# Antibody variants against an AMP-binding enzyme C-terminal domain

The starting design is an antibody Fv whose heavy-chain CDR-H3 loop lies along a strand and a neighboring loop of its target, an AMP-binding enzyme C-terminal domain-containing protein. All structures and effects on binding described here are computed, and none has been tested by experiment.

Target sequence: MTSRKKDLLIINGRNHDPQTVEWAAAEVPGLRKGNVVAFTRPGRTTEEVVIVAELRGGHAATVARQVRGHIQTKLSLPVAEVLLLVPGELPKTSSGKVRRSRTRQHYLEGTLHGGVLQAK

Starting design: VH: EVQLVESGGGLVQPGGSLRLSCAASGFTLSDYSMHWVRQAPGKGLEWVASINPDLEETSYADSVKGRFTISADTSKNTAYLQMNSLRAEDTAVYYCARDLRYKGGIIVTTTSLGFEYWGQGTLVTVSS VL: DIQMTQSPSSLSASVGDRVTITCRASQSVYNFLAWYQQKPGKAPKLLIYSANSLQSGVPSRFSGSRSGTDFTLTISSLQPEDFATYYCQQNLRYPLTFGQGTKVEIK

Computed backbone of the complex, before any changes:
Amino acid sequence: MTSRKKDLLIINGRNHDPQTVEWAAAEVPGLRKGNVVAFTRPGRTTEEVVIVAELRGGHAATVARQVRGHIQTKLSLPVAEVLLLVPGELPKTSSGKVRRSRTRQHYLEGTLHGGVLQAK
Amino acid sequence: EVQLVESGGGLVQPGGSLRLSCAASGFTLSDYSMHWVRQAPGKGLEWVASINPDLEETSYADSVKGRFTISADTSKNTAYLQMNSLRAEDTAVYYCARDLRYKGGIIVTTTSLGFEYWGQGTLVTVSS
Amino acid sequence: DIQMTQSPSSLSASVGDRVTITCRASQSVYNFLAWYQQKPGKAPKLLIYSANSLQSGVPSRFSGSRSGTDFTLTISSLQPEDFATYYCQQNLRYPLTFGQGTKVEIK
Repeated sequence: MTSRKKDLLIINGRNHDPQTVEWAAAEVPGLRKGNVVAFTRPGRTTEEVVIVAELRGGHAATVARQVRGHIQTKLSLPVAEVLLLVPGELPKTSSGKVRRSRTRQHYLEGTLHGGVLQAK
Repeated sequence: EVQLVESGGGLVQPGGSLRLSCAASGFTLSDYSMHWVRQAPGKGLEWVASINPDLEETSYADSVKGRFTISADTSKNTAYLQMNSLRAEDTAVYYCARDLRYKGGIIVTTTSLGFEYWGQGTLVTVSS
Repeated sequence: DIQMTQSPSSLSASVGDRVTITCRASQSVYNFLAWYQQKPGKAPKLLIYSANSLQSGVPSRFSGSRSGTDFTLTISSLQPEDFATYYCQQNLRYPLTFGQGTKVEIK
């Protein structure tokens, strides 16, 4: 299944299918297909890739570095940020599919994952 | 109760060195991004350095790159700022600060959210 | 680097006034913006994070908003304890950058 044309990641004038990026990221141990989204945020000179995923295993910092490295190696695509969430926290449709546009909206609004951890 | 206590400031000649300490209590230092921010007398706030434990990364302001090093010692729950080749323009009160962290379980990010807790600062004076 | 430009540099107002302070980013930072209050001789205190989220323990008279690259801190009814300097800070990209500050004086 390919992503809709309006969801394409345009990095340095090149088109990238977000689903290709999402599937590549899901190859990293600790992540799973269907629990990864890729989108862009505006950058200084080009759009920047952001990946948000549910962490299903492994150490978070290690998985995040592996995702960034794997996408760079496999797709020649720098990843500006990797966010790893508790399982079940990605926005999903009633059929259980991840909502890329909604996730991007929450990320840019600073409301992803329901806010920030407060000190006790 | 969360507390941050800076120490190690003082008077130093240009070209000298100081090491600032930020002793943390009430939380595990390695769970949070930590920052150094300075404020020259009568001036505004200037970010100096950060350490991001989730990514094991450090970042520096251009004005201090190559001269300052941020680090942390988890066994002592203390962050440090090693300042070398000091200049008059480094004169400031130096604050350490703890970033906010996303609610929930595990979040890895390269962006800051806001500096929730600050120490009271330590004065560094660089003067002949 | 992302420049943050605050205005005004200072203002005077009476207790009970509505006060607004603005901060403009030189490029989009989305909602990655914080507001701080600093009283003389003290460390800054976080008021607002994520552009419009109120930090725990901060009075509800403080609020933040964003329109594009323009950010506003509003104090709905100024109190005597609100005499301070206020700073915005963008948190999206390193280097993290602060605005120049706005000094609020109570008449």

Binder residues carry H: (heavy) or L: (light), and target residues have no prefix. Numbering runs sequentially along each chain. CDR-H3 forms backbone hydrogen bonds with L84 in the strand and with G115 and L117 in the loop, and also bonds to E81. CDR-L1 rests against P42 and the helical residues Y107 to E109, while CDR-H2 reaches R65. Each variant is built on and compared with the incumbent, the best design so far.

1. What does H:I107F do in CDR-H3? Prediction: It is predicted to weaken binding greatly, so the starting design stays. H:I107 pairs its backbone with L84, whereas the variant cannot be placed on the target with confidence. A rigid aromatic ring may be too bulky for this spot beside the strand.

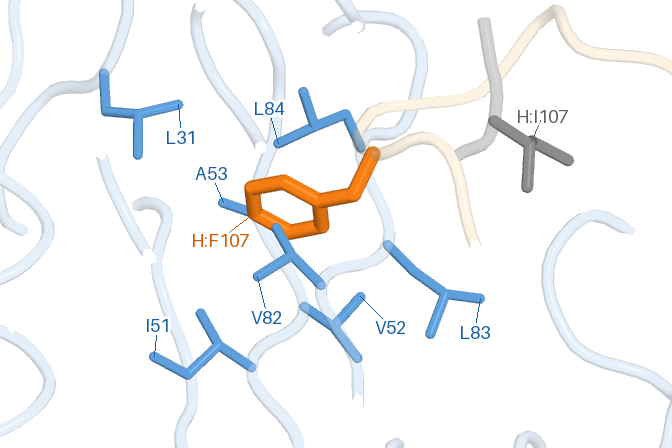
H:I107F, laid onto the earlier pose near V82, L83 and L84, with the old side chain gray, the new one orange and target residues blue. The close-ups each come from a single predicted structure, whose polar contacts are dashed; the discussion ignores those that don't recur across predictions.

2. How does L:L92F/L:R93Y fare in CDR-L3? Prediction: The pair is predicted to strengthen binding and becomes the incumbent. L:L92 only grazes R41 and Y107, but phenylalanine packs against both and against L108. Tyrosine at L:93 gives up a salt bridge with E48, yet removes a positive charge near R41, rests on P42 and hydrogen-bonds to its backbone. Better packing and less repulsion may both contribute, although L:N31 loses its backbone bond with L108.

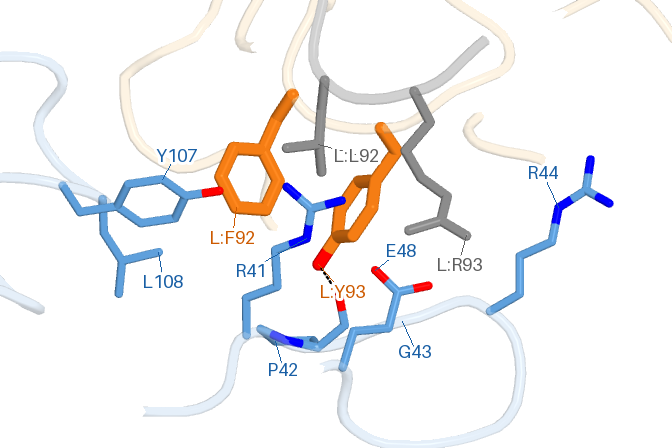
L:L92F/L:R93Y with R41, P42, E48, Y107 and L108.

3. What follows from H:E116V/L:S56I? Prediction: Both changes together are predicted to be tolerated, without gain, and are not kept. In CDR-H3, H:E116 skims L117 and A119, and valine finds no lasting contact. In CDR-L2, L:56 trades a hydrogen bond to the A119 backbone for packing on Q118, plausibly an even exchange at the edge of the interface.

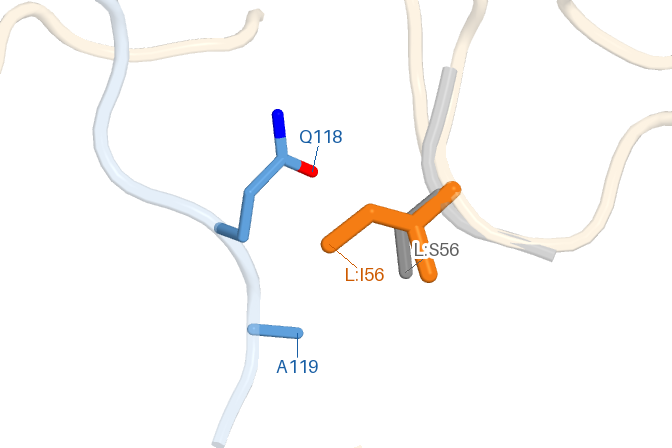
L:S56I beside Q118 and A119.

4. How does H:T110E affect CDR-H3? Prediction: The change is computed to be unfavorable and is dropped. Glutamate keeps the backbone hydrogen bond to E81, packs against that residue and adds a salt bridge with R68. Bringing another negative charge near E81 may cost more than the bridge returns.

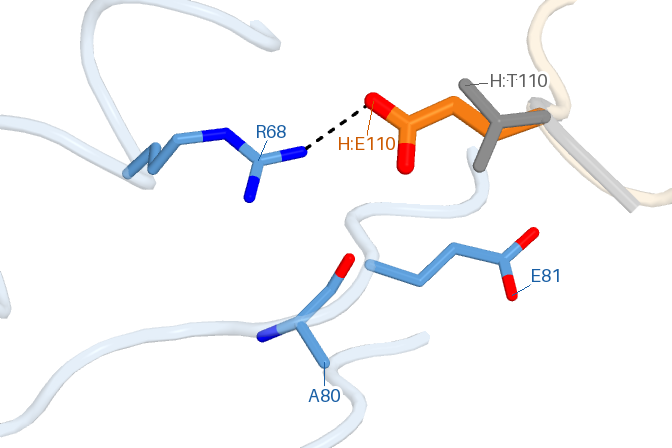
H:T110E among R68, A80 and E81.

5. What happens with H:K103D, a charge reversal in CDR-H3? Prediction: Binding is predicted to stay about the same, and lysine remains. Both residues pair with the G115 backbone and pack along G115, V116 and L117. This suggests that main-chain geometry matters more here than charge.

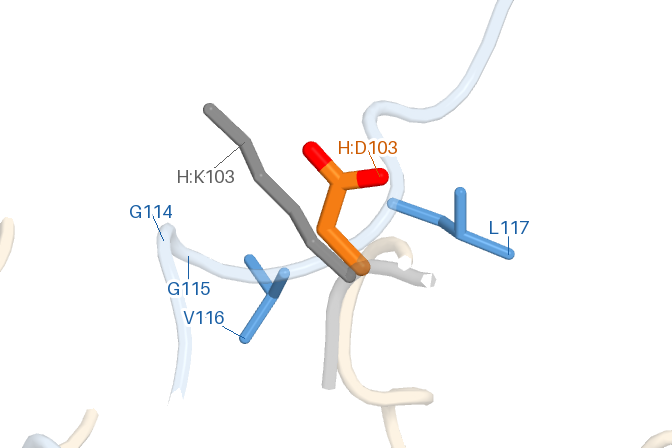
H:K103D along target residues G114 to L117.

6. What is the effect of L:F32W in CDR-L1? Prediction: Tryptophan is predicted to improve binding and is carried forward. Phenylalanine lies against L108 and G110, whereas tryptophan packs on Y107 and hydrogen-bonds to its backbone. The indole ring offers an NH donor that phenylalanine lacks, which probably suits an exposed carbonyl at the helix end. Elsewhere, L:N31 regains contact with E109 and H:T110 loses its bond to E81.

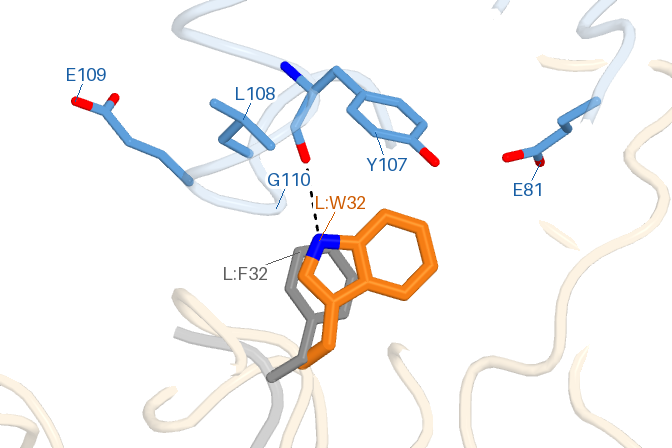
L:F32W next to Y107, L108, E109 and G110.

7. How does H:D54W/H:T111S/L:F92Y compare? Prediction: This combination is predicted to impair binding and is set aside. In CDR-H2, H:54 keeps its backbone bond to R65 but stops packing on A61. Serine at H:111 still hydrogen-bonds to E81 but no longer packs against it. Tyrosine at L:92 bonds to the P42 backbone while losing L108 and the bond to R41. Each site loses some packing, so no single change can be blamed.

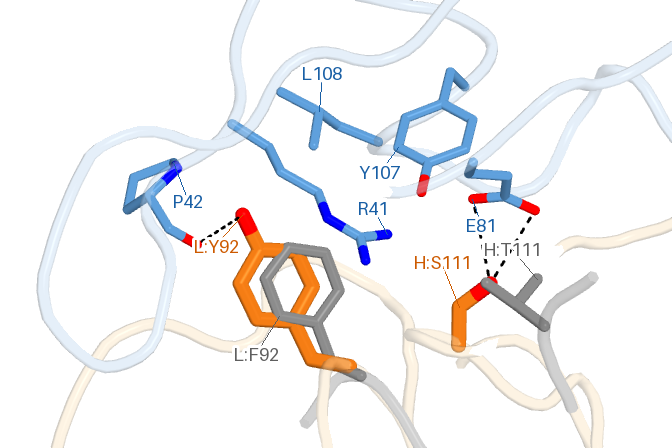
L:F92Y and H:T111S with R41, P42, E81 and L108.

8. What comes of H:L29I/H:T110E? Prediction: Weaker binding is predicted, and the incumbent stands. Neither residue at H:29, in CDR-H1, holds the target. H:T110 lightly brushes R68 and A80 to V82, while glutamate makes no stable contact. The pose shifts, and H:E57 loses its salt bridge with R68. The earlier glutamate result makes H:T110E a suspect, though H:L29I may contribute.

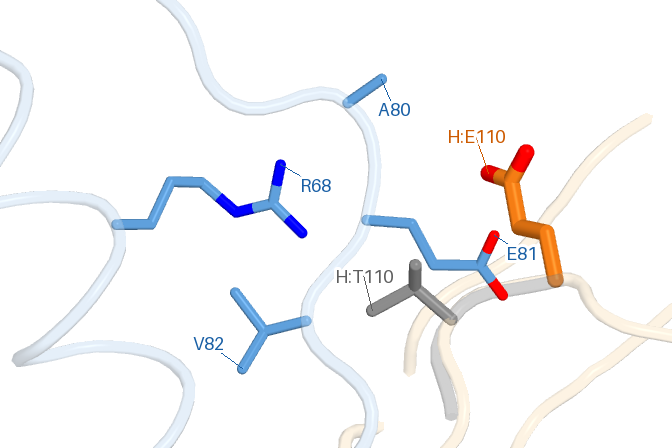
H:T110E near R68, A80, E81 and V82.

9. What does H:G105S/H:T111D/L:F92I bring? Prediction: The set is predicted to be severely damaging and is discarded. In the incumbent, H:G105 pairs with the V86 backbone, H:T111 bonds to E81, and L:F92 covers R41, P42 and L108. The variant has no reliable pose. Crowding at the glycine site, repulsion between aspartate and E81, and loss of the aromatic ring are all possible causes.

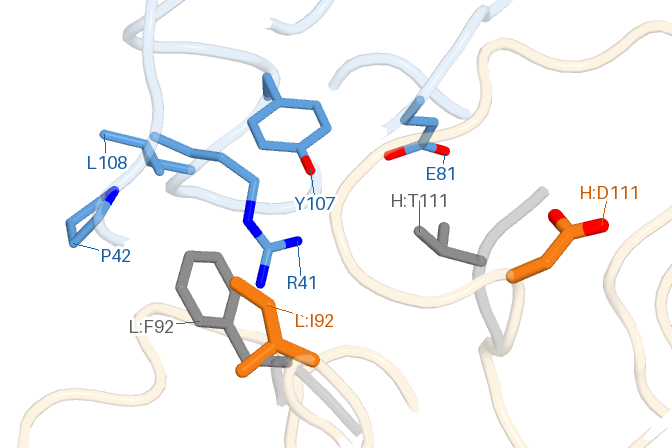
L:F92I and H:T111D, laid onto the earlier pose near R41, P42, E81 and L108.

10. How does H:T110E behave alone, now that L:W32 is present? Prediction: It is predicted to weaken binding, and threonine stays. Glutamate replaces threonine's light contacts with a salt bridge to R68, while L:D1 loses its bridge to R44. A new ion pair need not be a net gain, perhaps because confining a long, charged side chain has its own cost.

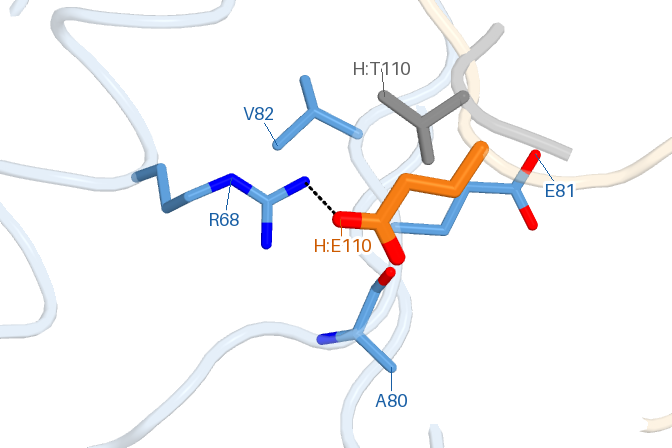
H:T110E with R68 and the A80 to V82 segment.

11. What does H:Y102Q change in CDR-H3? Prediction: Glutamine is predicted to be tolerated but no better, so it is not adopted. Tyrosine packs against L83 and H113, whereas glutamine just reaches G114. The ring's contacts therefore appear dispensable.

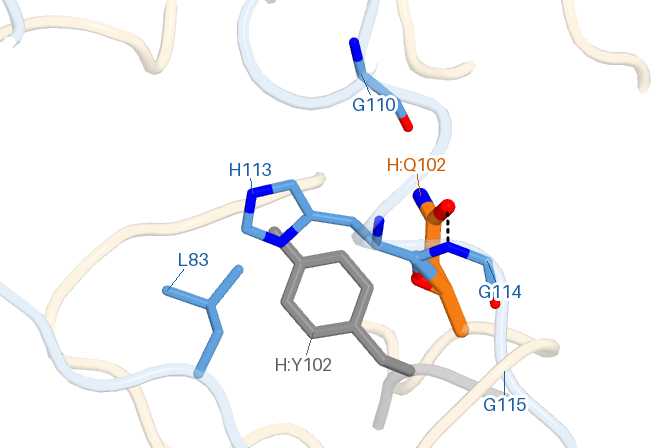
H:Y102Q near L83, H113 and G114.

12. What results from the reversion L:F92L? Prediction: Leucine is computed to be unfavorable, so phenylalanine is retained. Packing on R41, P42 and L108 and a backbone bond to R41 give way to glancing contact with R41 and Y107. This variant isolates L:92 and suggests that a broad, flat ring spans the patch better than leucine does.

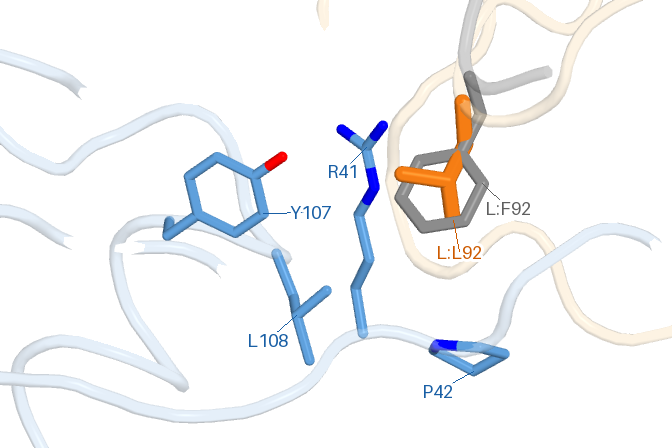
L:F92L amid R41, P42, Y107 and L108.

13. How does H:D54L/H:K103S/L:N52T perform? Prediction: The trio is predicted to be advantageous and becomes the incumbent. Leucine at H:54 keeps the packing on A61, a natural nonpolar partner, but loses the backbone bond to R65. Serine at H:103 packs less widely than lysine, yet preserves the G115 pairing and V116 contact and adds a hydrogen bond to the H113 backbone. In CDR-L2, L:52 has no persistent contact before or after. The serine bond may help, but the credit cannot be divided.

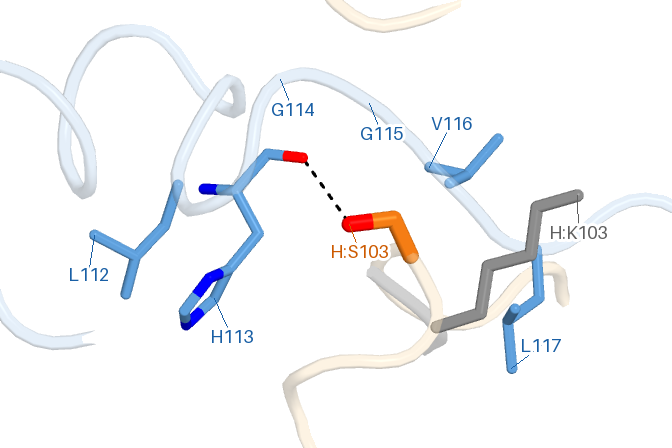
H:K103S beside H113, G115, V116 and L117.

14. What is the outcome of H:S103G? Prediction: Glycine is predicted to impair binding and is not kept. The bonds to H113 and G115 and the packing on V116 disappear, leaving faint contact with G115 and L117. Nearby, H:G105 loses its pairing with V86. Lysine, aspartate and serine all maintain the G115 bond, so glycine's flexibility may be loosening the loop.

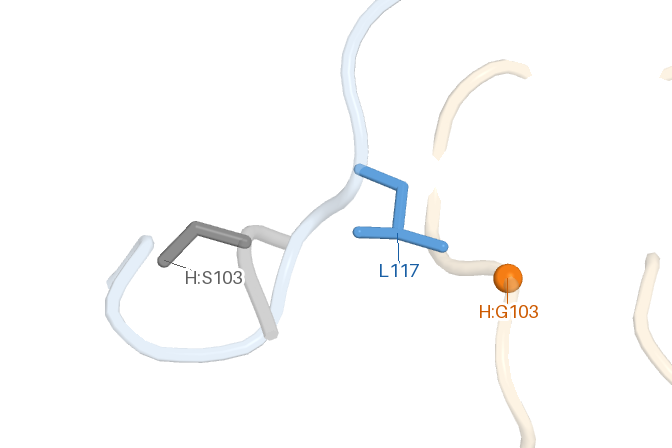
H:S103G near L117, with the old binder laid onto the new pose.

15. What about H:G104A, one position along? Prediction: The added methyl group is predicted to be damaging, and glycine remains. Glycine lightly touches V86 and L117, and alanine only V86, which explains little. H:T110 and H:T111 both lose backbone bonds to E81, hinting that the loop needs a conformation easier for glycine to adopt.

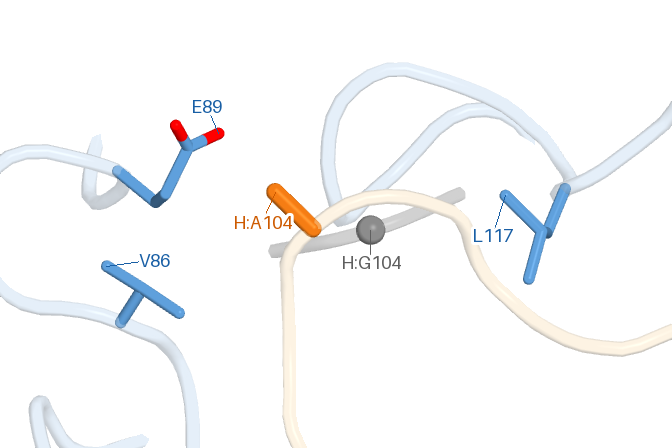
H:G104A near V86, E89 and L117.

16. How does H:Y102R/H:T110N/L:W32F fare? Prediction: Together these are predicted to weaken binding, and the incumbent is unchanged. Arginine gives up tyrosine's packing on L112 and only skirts H113 to V116. Asparagine loses the backbone bond to E81. Phenylalanine returns to L108 and G110, forfeiting tryptophan's hydrogen bonds to the Y107 and L108 backbone. That loss fits the earlier comparison at L:32, though the other changes may share responsibility.

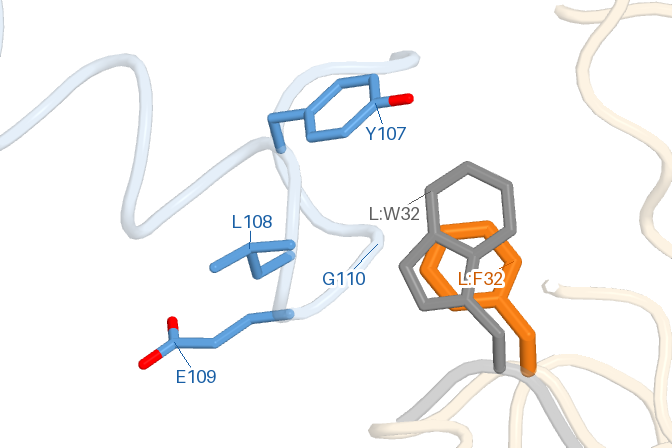
L:W32F beside Y107, L108, E109 and G110.

The best design overall is variant 13, which carries H:D54L/H:K103S/L:F32W/L:N52T/L:L92F/L:R93Y. It has a confidently modeled interface and is predicted to bind far more strongly than the starting design.

Its sequence: VH: EVQLVESGGGLVQPGGSLRLSCAASGFTLSDYSMHWVRQAPGKGLEWVASINPLLEETSYADSVKGRFTISADTSKNTAYLQMNSLRAEDTAVYYCARDLRYSGGIIVTTTSLGFEYWGQGTLVTVSS VL: DIQMTQSPSSLSASVGDRVTITCRASQSVYNWLAWYQQKPGKAPKLLIYSATSLQSGVPSRFSGSRSGTDFTLTISSLQPEDFATYYCQQNFYYPLTFGQGTKVEIK

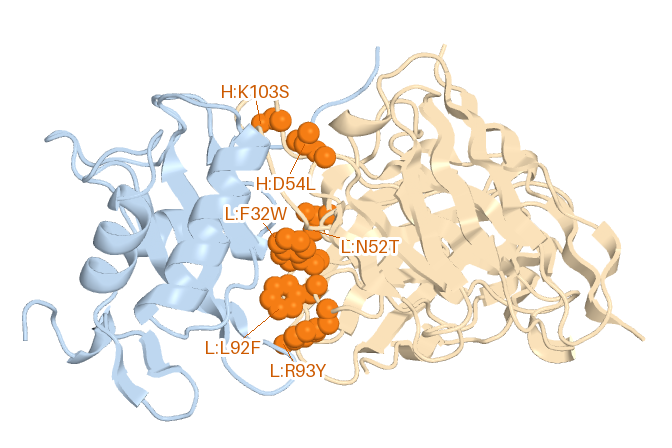
The whole final complex, with the target pale blue, the binder pale orange and side chains that differ from the start as orange spheres.

What does this target want from a binder? The predictions favor a CDR-H3 that pairs its backbone with L84, V86, G115 and L117. That loop does best with glycine at H:104 and isoleucine at H:107, and the best design also keeps H:G105 and the threonines H:T110 and H:T111 facing E81. Serine at H:103 adds a bond to H113, although lysine and aspartate also preserve the G115 pairing. H:102 accepts glutamine as well as tyrosine.

On the light chain, the predictions favor aromatic side chains: tryptophan at L:32 to bond with the helix backbone at Y107, and phenylalanine at L:92 to span R41, P42 and L108. Tyrosine at L:93 and leucine at H:54 suit P42 and A61 respectively, but each is supported only in combination with other changes.

The predictions argue against phenylalanine at H:107, alanine at H:104, glycine at H:103 and leucine at L:92. They also disfavor glutamate at H:110, even when it forms a salt bridge with R68.